Side-chain changes in a nanobody designed against a Shinella RelE/ParE family toxin

The target was a RelE/ParE family toxin from a type II toxin-antitoxin system of Shinella, and its sequence may represent one domain of the protein.

Target sequence: MRKVLLAPPARTFVAQEMRYLRDRNPAAATAFRASLSRLGRQLARFPQSGFLREDIPLGGIYRIVFGDYRADYELVADAVLILLVRHGRQAESGLPVDDDADYEAP

Starting nanobody (VHH) sequence: EVQLVESGGGLVQPGRSLTLSCAASGSISDEYLLGWYRQAPGKQRELVAAILGGTIMYADSVKGRFTISRDNAKNSIYLQMNSLRPEDTALYYCARTVFDGSRRMYWGQGTQVTVSS

In silico complex, binder last:
């Protein structure tokens, strides 16, 4: 059985999104939790089912869409480590100007 | 600046055990991915074992033989290596991955493990 973990930035996003949705749209919160659970089961069984990202300096980073969200993840030993979760509706983030994974945050 | 210092490597016969230690000069917080990597001559560096929070991860090639652990009070992580094989021969590195807007890895200098008759 493959483990699926959230790195701290992804964990923070999930906690904040659950809080936001629960306060405003409980049905959306339930749907988000369900879609995250499905993603976890999918990645546990099929860890390479995402798209391999080649637009960033670090090799081996995948992206996968789940519900209205996107997750970036990598394979770490016998586990899947989800690095980031973001809304999928945001403007595109594959351009050089939006390549924020490797440089200092303000 | 955080430094990582590996120790405990050496020459051992197949089937024997070694314990590697890695002392960090700074915190080994639950928010860091702490791991052991190894690199054999002519091979790419590969992850052997890692720990993130309460979750432990192993490469398939060492699962059941190696055990990673940590001691937060001593800012140290360990790799217990049992049933060593010649293919475990490599330079072993301790690493700390920090998630602070990017993914940054900090490495030690490495300790050599040689498994040979």
């Amino acid at each position: 059985m493959r483990k699926v973990l959230l790195a701290p930035p992804a964990r923070t996003f999930v906690a904040q999104e659950m809080r936001y949705l629960r306060d405003r749209n409980p049905a959306a919160a339930t749907a988000f939790r369900a879609s995250l659970s499905r993603l976890g089961r999918q990645l546990a069984r099929f860890p390479q089912s995402g798209f391999l990202r080649e637009d960033i300096p670090l090799g081996g980073i995948y992206r996968i869409v789940f519900g209205d969200y996107r997750a970036d993840y990598e394979l770490v030993a016998d586990a899947v480590l989800i690095l980031l979760v973001r809304h999928g509706r945001q403007a595109e983030s594959g351009l050089p100007v939006d390549d924020d994974a490797d440089y200092e945050a303000p | 600046e955080v430094q990582l210092v590996e120790s405990g490597g050496g020459l051992v016969q197949p089937g024997r055990s070694l314990t590697l230690s890695c002392a960090a000069s700074g915190s080994i917080s639950d928010e860091y991915l702490l791991g052991w990597y190894r690199q054999a001559p002519g091979k790419q560096r590969e992850l052997v074992a890692a720990i993130l929070g309460g979750t432990i991860m192993y490469a398939d090639s060492v699962k059941g033989r190696f055990t990673i652990s940590r001691d937060n009070a001593k800012n140290s992580i360990y790799l217990q290596m049992n049933s060593l094989r010649p293919e475990d021969t490599a330079l072993y590195y301790c690493a700390r991955t920090v998630f602070d807007g990017s993914r940054r890895m900090y490495w030690g200098q490495g300790t050599q493990v040689t498994v040979s008759s």

The site on the target comprised hydrophobic strand residues, including Leu5, Val76, Leu81 and Leu83, together with neighbouring loops and acidic residues such as Asp72, Glu74 and Asp78. Each chain was numbered sequentially, without an antibody numbering scheme. Every step was made on the baseline, the best design up to that point, and compared with it. All structures, and all gains, losses and neutral effects, were computed rather than measured.

The first step, Phe99Leu in the binder's CDR3 loop, scored below the starting design. Neither sequence could be placed reliably on the target, so contacts could not explain the difference.

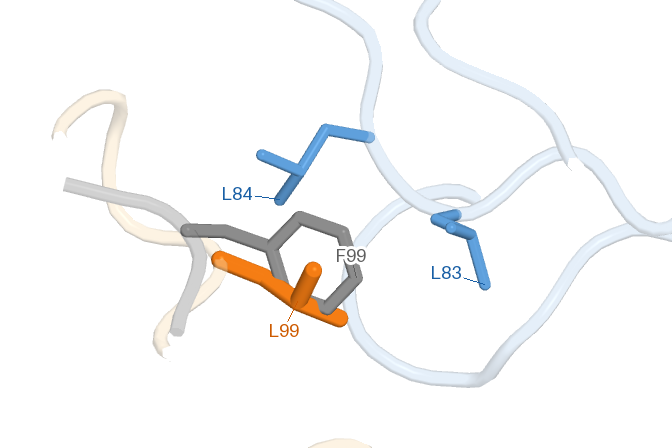
Phe99Leu near target Leu83 and Leu84, with the old binder laid onto the new pose, the old side chain gray, the new one orange and target residues blue. Dashes in these pictures mark polar contacts in a single prediction; some don't hold up in repeat predictions, and the text doesn't count them.

Glu31Asp and Leu33Ile in CDR1, combined with Arg103Lys in CDR3, were predicted to be deleterious. All three changes were conservative, and with the binding mode still uncertain, the cost could not be traced to any one.

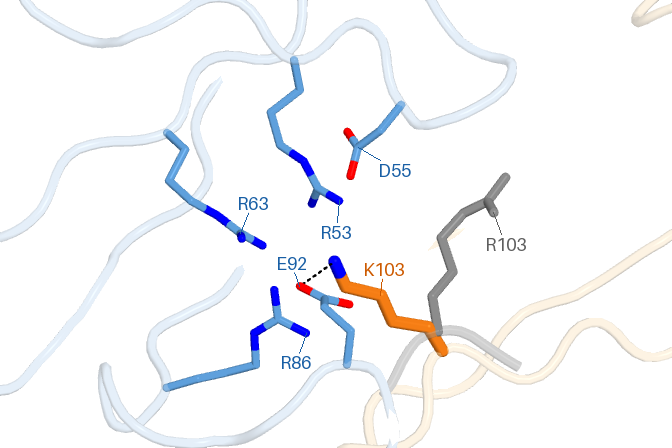
Arg103Lys near target Arg53, Asp55 and Glu92, with the old binder overlaid on the new pose.

Ile56Thr in CDR2 was predicted to be beneficial and became the baseline. The binder now adopted a defined pose, in which Thr56 made a backbone hydrogen bond to target Lys3. Threonine keeps the branching of isoleucine but is smaller and polar, which may have eased the approach to this target strand.

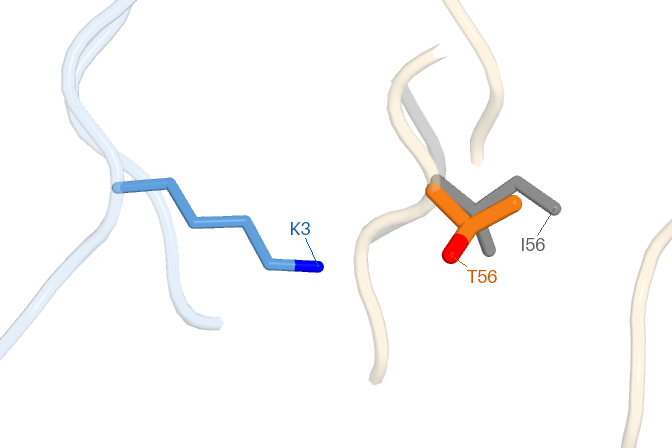
Ile56Thr beside target Lys3.

Met57Tyr scored far below the baseline. Binder Met57 had rested against target Leu5, Val76 and Ala79, whereas the variant had no dependable pose. A flexible, nonpolar side chain probably fitted this patch better than a rigid ring bearing a hydroxyl.

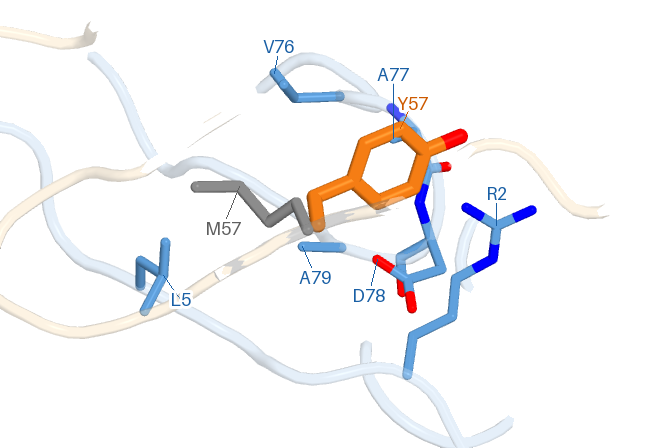
Met57Tyr overlaid on the earlier pose, near target Leu5, Val76 and Ala79.

Ser102Gly with Met105Thr was predicted to be advantageous, and both changes were carried forward. Neither original residue had held a steady contact. In a shifted pose, Gly102 grazed target Pro96, Thr105 lightly touched target Asp99 and Tyr103, and binder Leu33 gained packing against target Val76. Smaller side chains may have let CDR3 settle differently, although the two contributions were not separated.

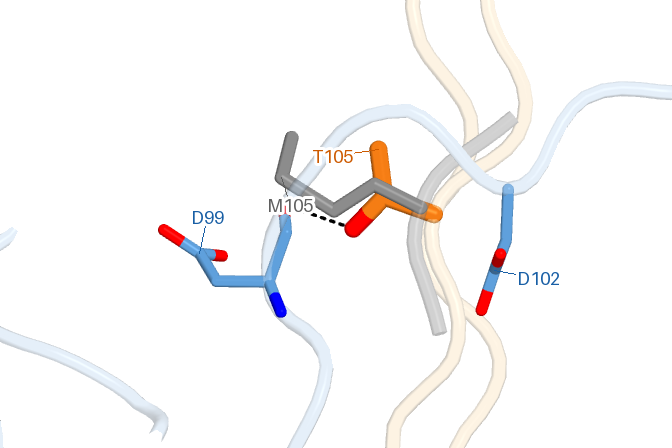
Met105Thr near target Asp99 and Asp102, with the old binder overlaid on the new pose.

Glu31Val with Met57Leu was predicted to be strongly damaging. Glu31 had packed against target Pro8 and Met57 against its hydrophobic patch, but the variant could not be placed reliably. Either the lost charge or the branched shape of leucine could have been responsible.

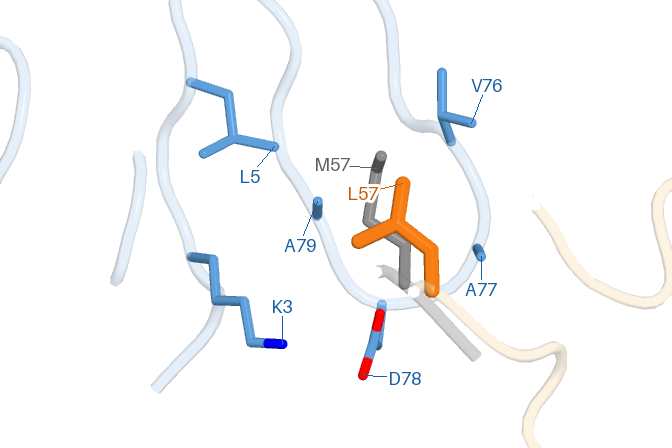
Met57Leu near target Leu5, Val76 and Ala79.

Glu31Val, Gly102Thr and Arg104Leu together scored far below the baseline. No dependable pose remained, and leucine could not replace the salt bridge from Arg104 to target Asp102. Glu31Val was shared with the preceding step, which made it a suspect, but it was never tested alone.

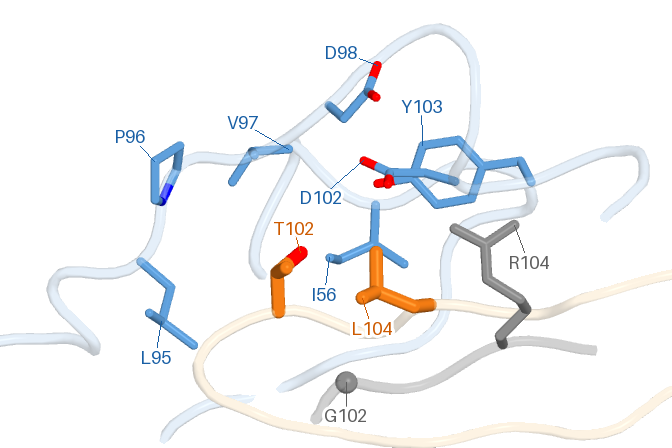
Arg104Leu and Gly102Thr near target Pro96, Asp98 and Asp102.

The combination of Met57Phe, Asp100Ser and Arg104Lys was predicted to be strongly deleterious. Phe57 met the same target residues as methionine, binder position 100 stayed out of steady contact, and Lys104 formed a salt bridge with target Glu104 in place of Asp102. Binder Leu52 gained packing against target Leu81, while Leu33 lost target Val76. These modest exchanges did not explain so large a drop.

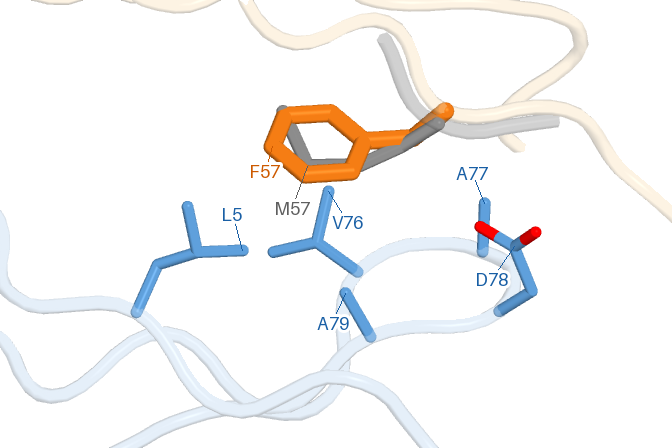
Met57Phe near target Leu5, Val76 and Ala79.

Met57Phe with Arg104Lys also scored far below the baseline. This time the pose was uncertain, leaving neither the hydrophobic packing nor the salt bridge established. Asp100Ser was therefore not required for a large loss.

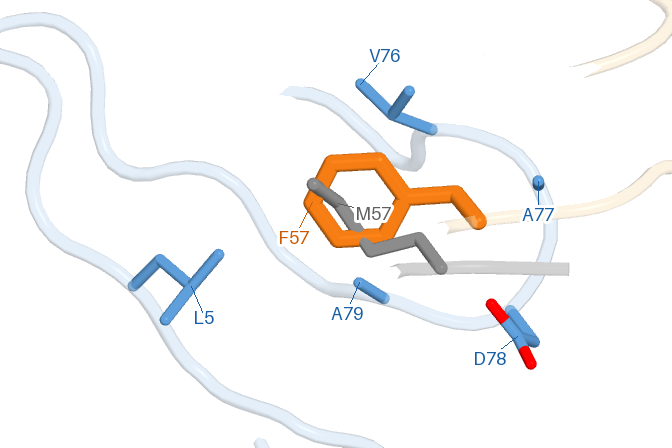
Met57Phe with target Leu5 and Val76 through Ala79.

Thr105Leu alone was predicted to be highly damaging. Leucine gave up threonine's light contacts with target Asp99 and Tyr103, and binder Glu31 no longer packed against target Pro8. A larger, wholly nonpolar side chain was probably a poor match for these acidic surroundings.

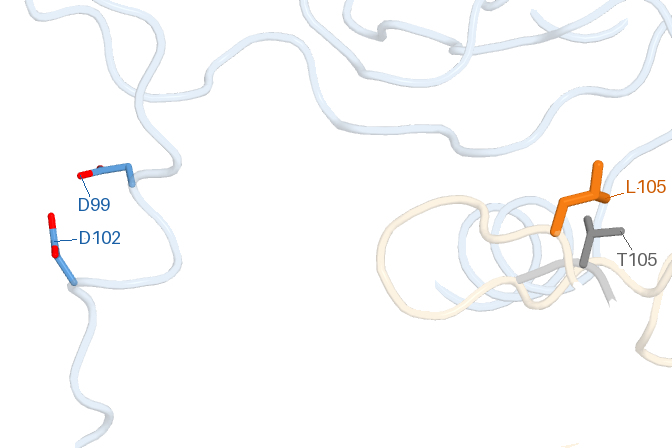
Thr105Leu near target Asp99 and Asp102.

Tyr58Asn, Gly102Trp and Thr105Arg together scored above the baseline, and all three were retained. The pose shifted. Where glycine had only grazed target Pro96, Trp102 packed against target Ile56, Leu58, Asp72, Leu83 and Leu84 and hydrogen-bonded to Asp72. Arg105 replaced threonine's light contacts with a salt bridge to target Glu74. Asn58 kept the backbone hydrogen bonds that tyrosine had made with target Asp78, although binder Lys63 lost its packing there. The new CDR3 contacts, which matched a ring to a hydrophobic surface and a positive charge to an acid, were a plausible source of the gain, but this step isolated no single change.

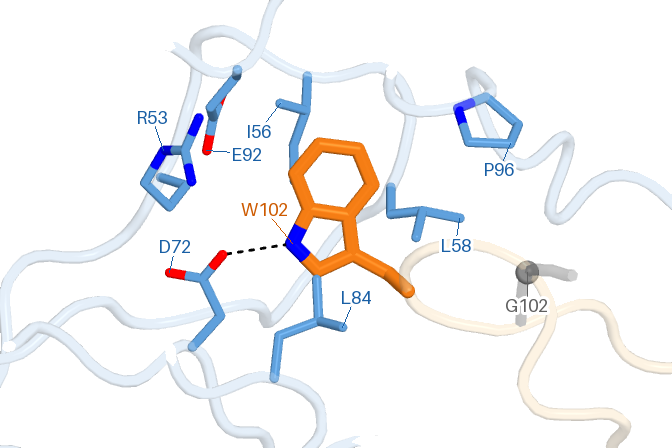
Gly102Trp among target Ile56, Leu58, Asp72 and Leu84, with the old binder overlaid on the new pose.

Leu33Phe with Trp102His was predicted to be strongly deleterious. Phe33 packed against target Val76 and Leu81, which leucine had only brushed, but His102 kept none of tryptophan's contacts. As the pose moved, binder Met57, Phe99 and Arg103 lost packing against target Val76, Leu81 and Leu83, respectively. Closer contact at one position thus came with losses across the interface.

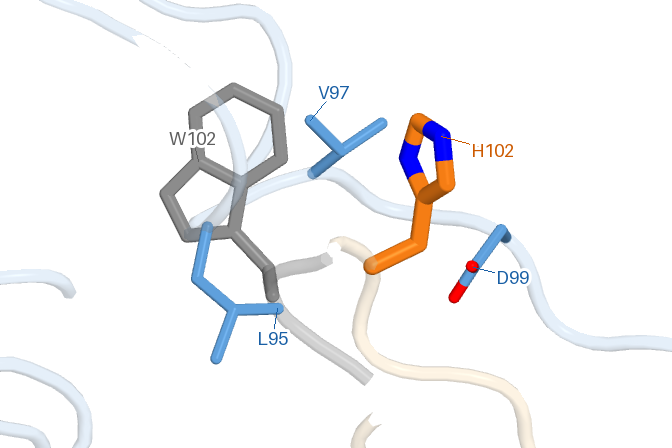
Trp102His near target Leu95, Val97 and Asp99, with the old binder overlaid on the new pose.

Asp100Gly, Gly101Ser and Trp102Thr scored far below the baseline. Thr102 lay against target Val97 instead of the surface tryptophan had covered, and binder positions 100 and 101 lost their light contacts. Phe99 and Arg103 came away from target Leu83, and the Arg105 salt bridge to target Glu74 broke. Threonine was probably too small to stand in for the ring, though moving a glycine could also have reshaped the loop.

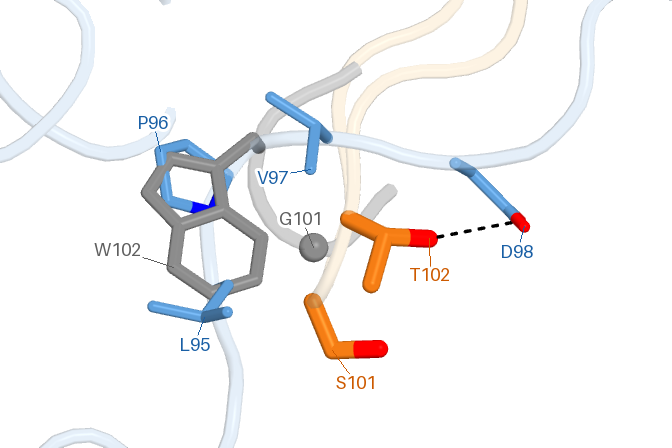
Trp102Thr and Gly101Ser near target Leu95 through Asp98, with the old binder overlaid on the new pose.

Arg103Lys with Arg104Tyr was predicted to be highly damaging. Arg103 had packed against target Leu58 and Leu83 while forming salt bridges with target Glu74 and Asp100. In a shifted pose, lysine kept only the Asp100 partner, and Tyr104 lost arginine's slight contact with target Asp98. Both the loss of arginine's broad guanidinium group at 103 and the reduced positive charge may have mattered.

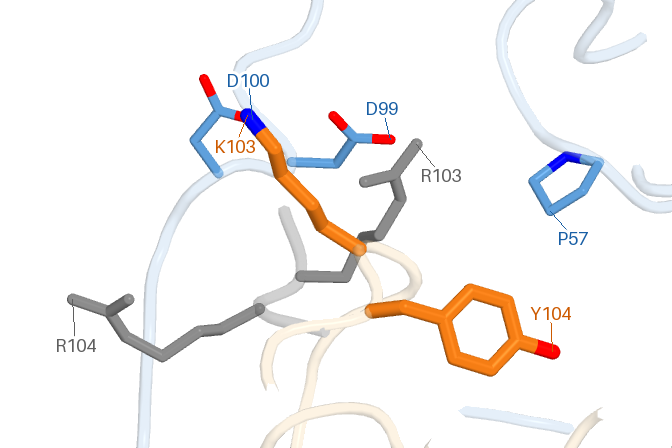
Arg103Lys and Arg104Tyr near target Pro57, Asp99 and Asp100, with the old binder overlaid on the new pose.

Trp102His on its own scored below the baseline. Histidine left the hydrophobic surface for target Asp98, Phe99 lost target Leu81 and Leu83, and Arg103 lost target Leu83. This suggested that a large ring at 102 helped to seat its neighbours. The drop was smaller than when Leu33Phe was included, implying that Phe33 had added a cost in that pairing.

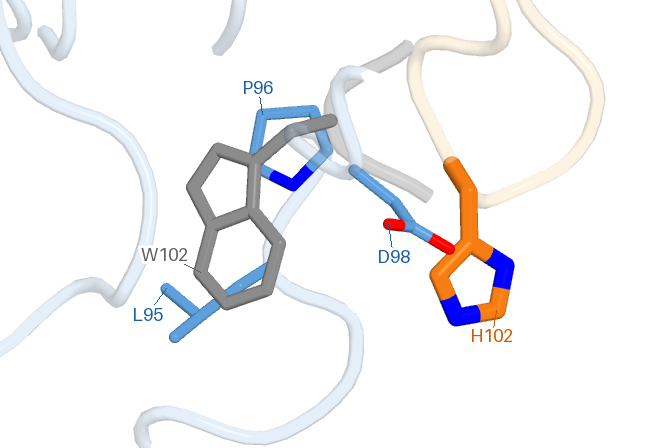
Trp102His near target Leu95, Pro96 and Asp98, with the old binder overlaid on the new pose.

Leu33Trp with Arg103Gly was predicted to be strongly deleterious. The variant had no reliable pose. Glycine removed the side chain that had supplied Arg103's packing and salt bridges, and tryptophan may have crowded target Val76 and Leu81.

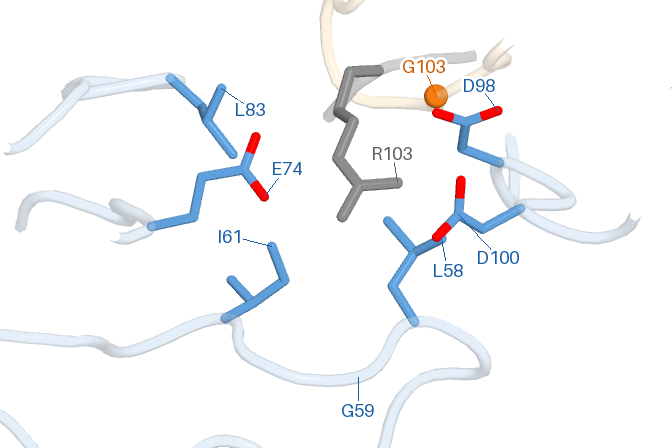
Arg103Gly overlaid on the earlier pose, near target Leu58, Glu74, Leu83 and Asp100.

Trp102Tyr was predicted to be roughly neutral, and the baseline kept tryptophan. Tyrosine covered the same target residues plus Ile61 and hydrogen-bonded to target Arg53 and Asp72, while binder Arg103 lost packing against target Leu83. Either large aromatic side chain with a hydrogen-bond donor appeared to suit this position.

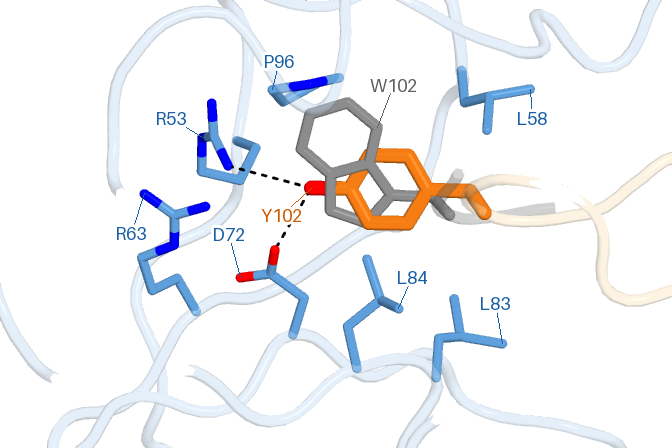
Trp102Tyr among target Arg53, Leu58, Asp72, Leu83 and Leu84.

Glu31Ala, Thr56Ser and Tyr106Phe together scored far below the baseline. Glu31 had only brushed target Pro8, Thr56 had made its backbone hydrogen bond to target Lys3, and Tyr106 had held no steady contact. The variant could not be placed reliably, and these contacts did not reveal which change was responsible.

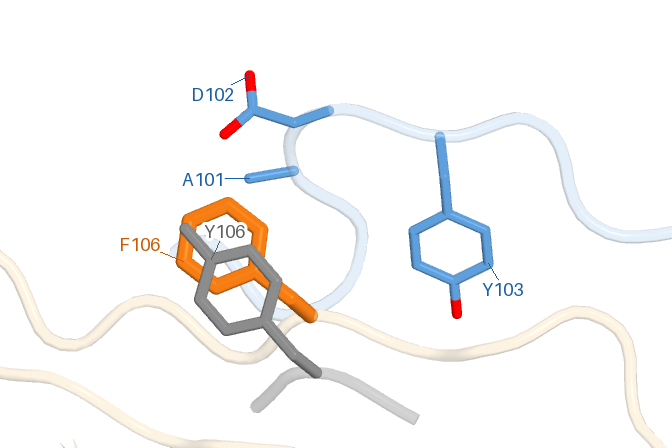
Tyr106Phe near target Ala101, Asp102 and Tyr103.

The best design overall carried Ile56Thr, Tyr58Asn, Ser102Trp and Met105Arg relative to the start. It scored far above the starting design, and its interface was predicted with confidence.

Final sequence: EVQLVESGGGLVQPGRSLTLSCAASGSISDEYLLGWYRQAPGKQRELVAAILGGTTMNADSVKGRFTISRDNAKNSIYLQMNSLRPEDTALYYCARTVFDGWRRRYWGQGTQVTVSS

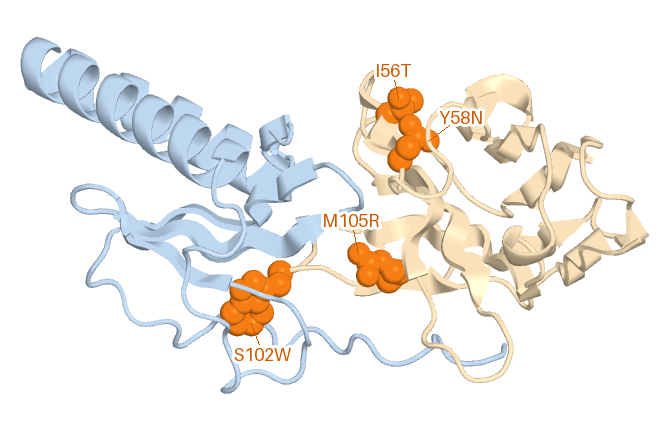
The whole final complex, with the target pale blue, the binder pale orange and side chains that differ from the start as orange spheres.

The predictions favored a binder that engaged this target through both CDR2 and CDR3. In CDR2, they favored threonine at 56 beside target Lys3 and a flexible methionine at 57 against target Leu5, Val76 and Ala79. Position 58 made backbone hydrogen bonds to target Asp78 as either tyrosine or asparagine. Around these, binder Thr55 packed against target Leu5, framework Leu47 lay against target Val76 and Ala77, and framework Lys63 formed a salt bridge with target Asp78.

In CDR3, the predictions favored phenylalanine at 99 against target Ala7, Pro8, Pro9, Leu81 and Leu83, and tryptophan or tyrosine at 102 to cover the hydrophobic surface and hydrogen-bond to target Asp72. Arginines at 103 and 105 complemented target Glu74, with Arg103 also reaching target Asp100. Single changes argued against isoleucine at 56, tyrosine at 57, leucine at 99 or 105, and histidine at 102. Combined changes argued, less specifically, against other replacements of binder Met57, aromatic residues at 33, and replacing Glu31, Arg103 or Arg104.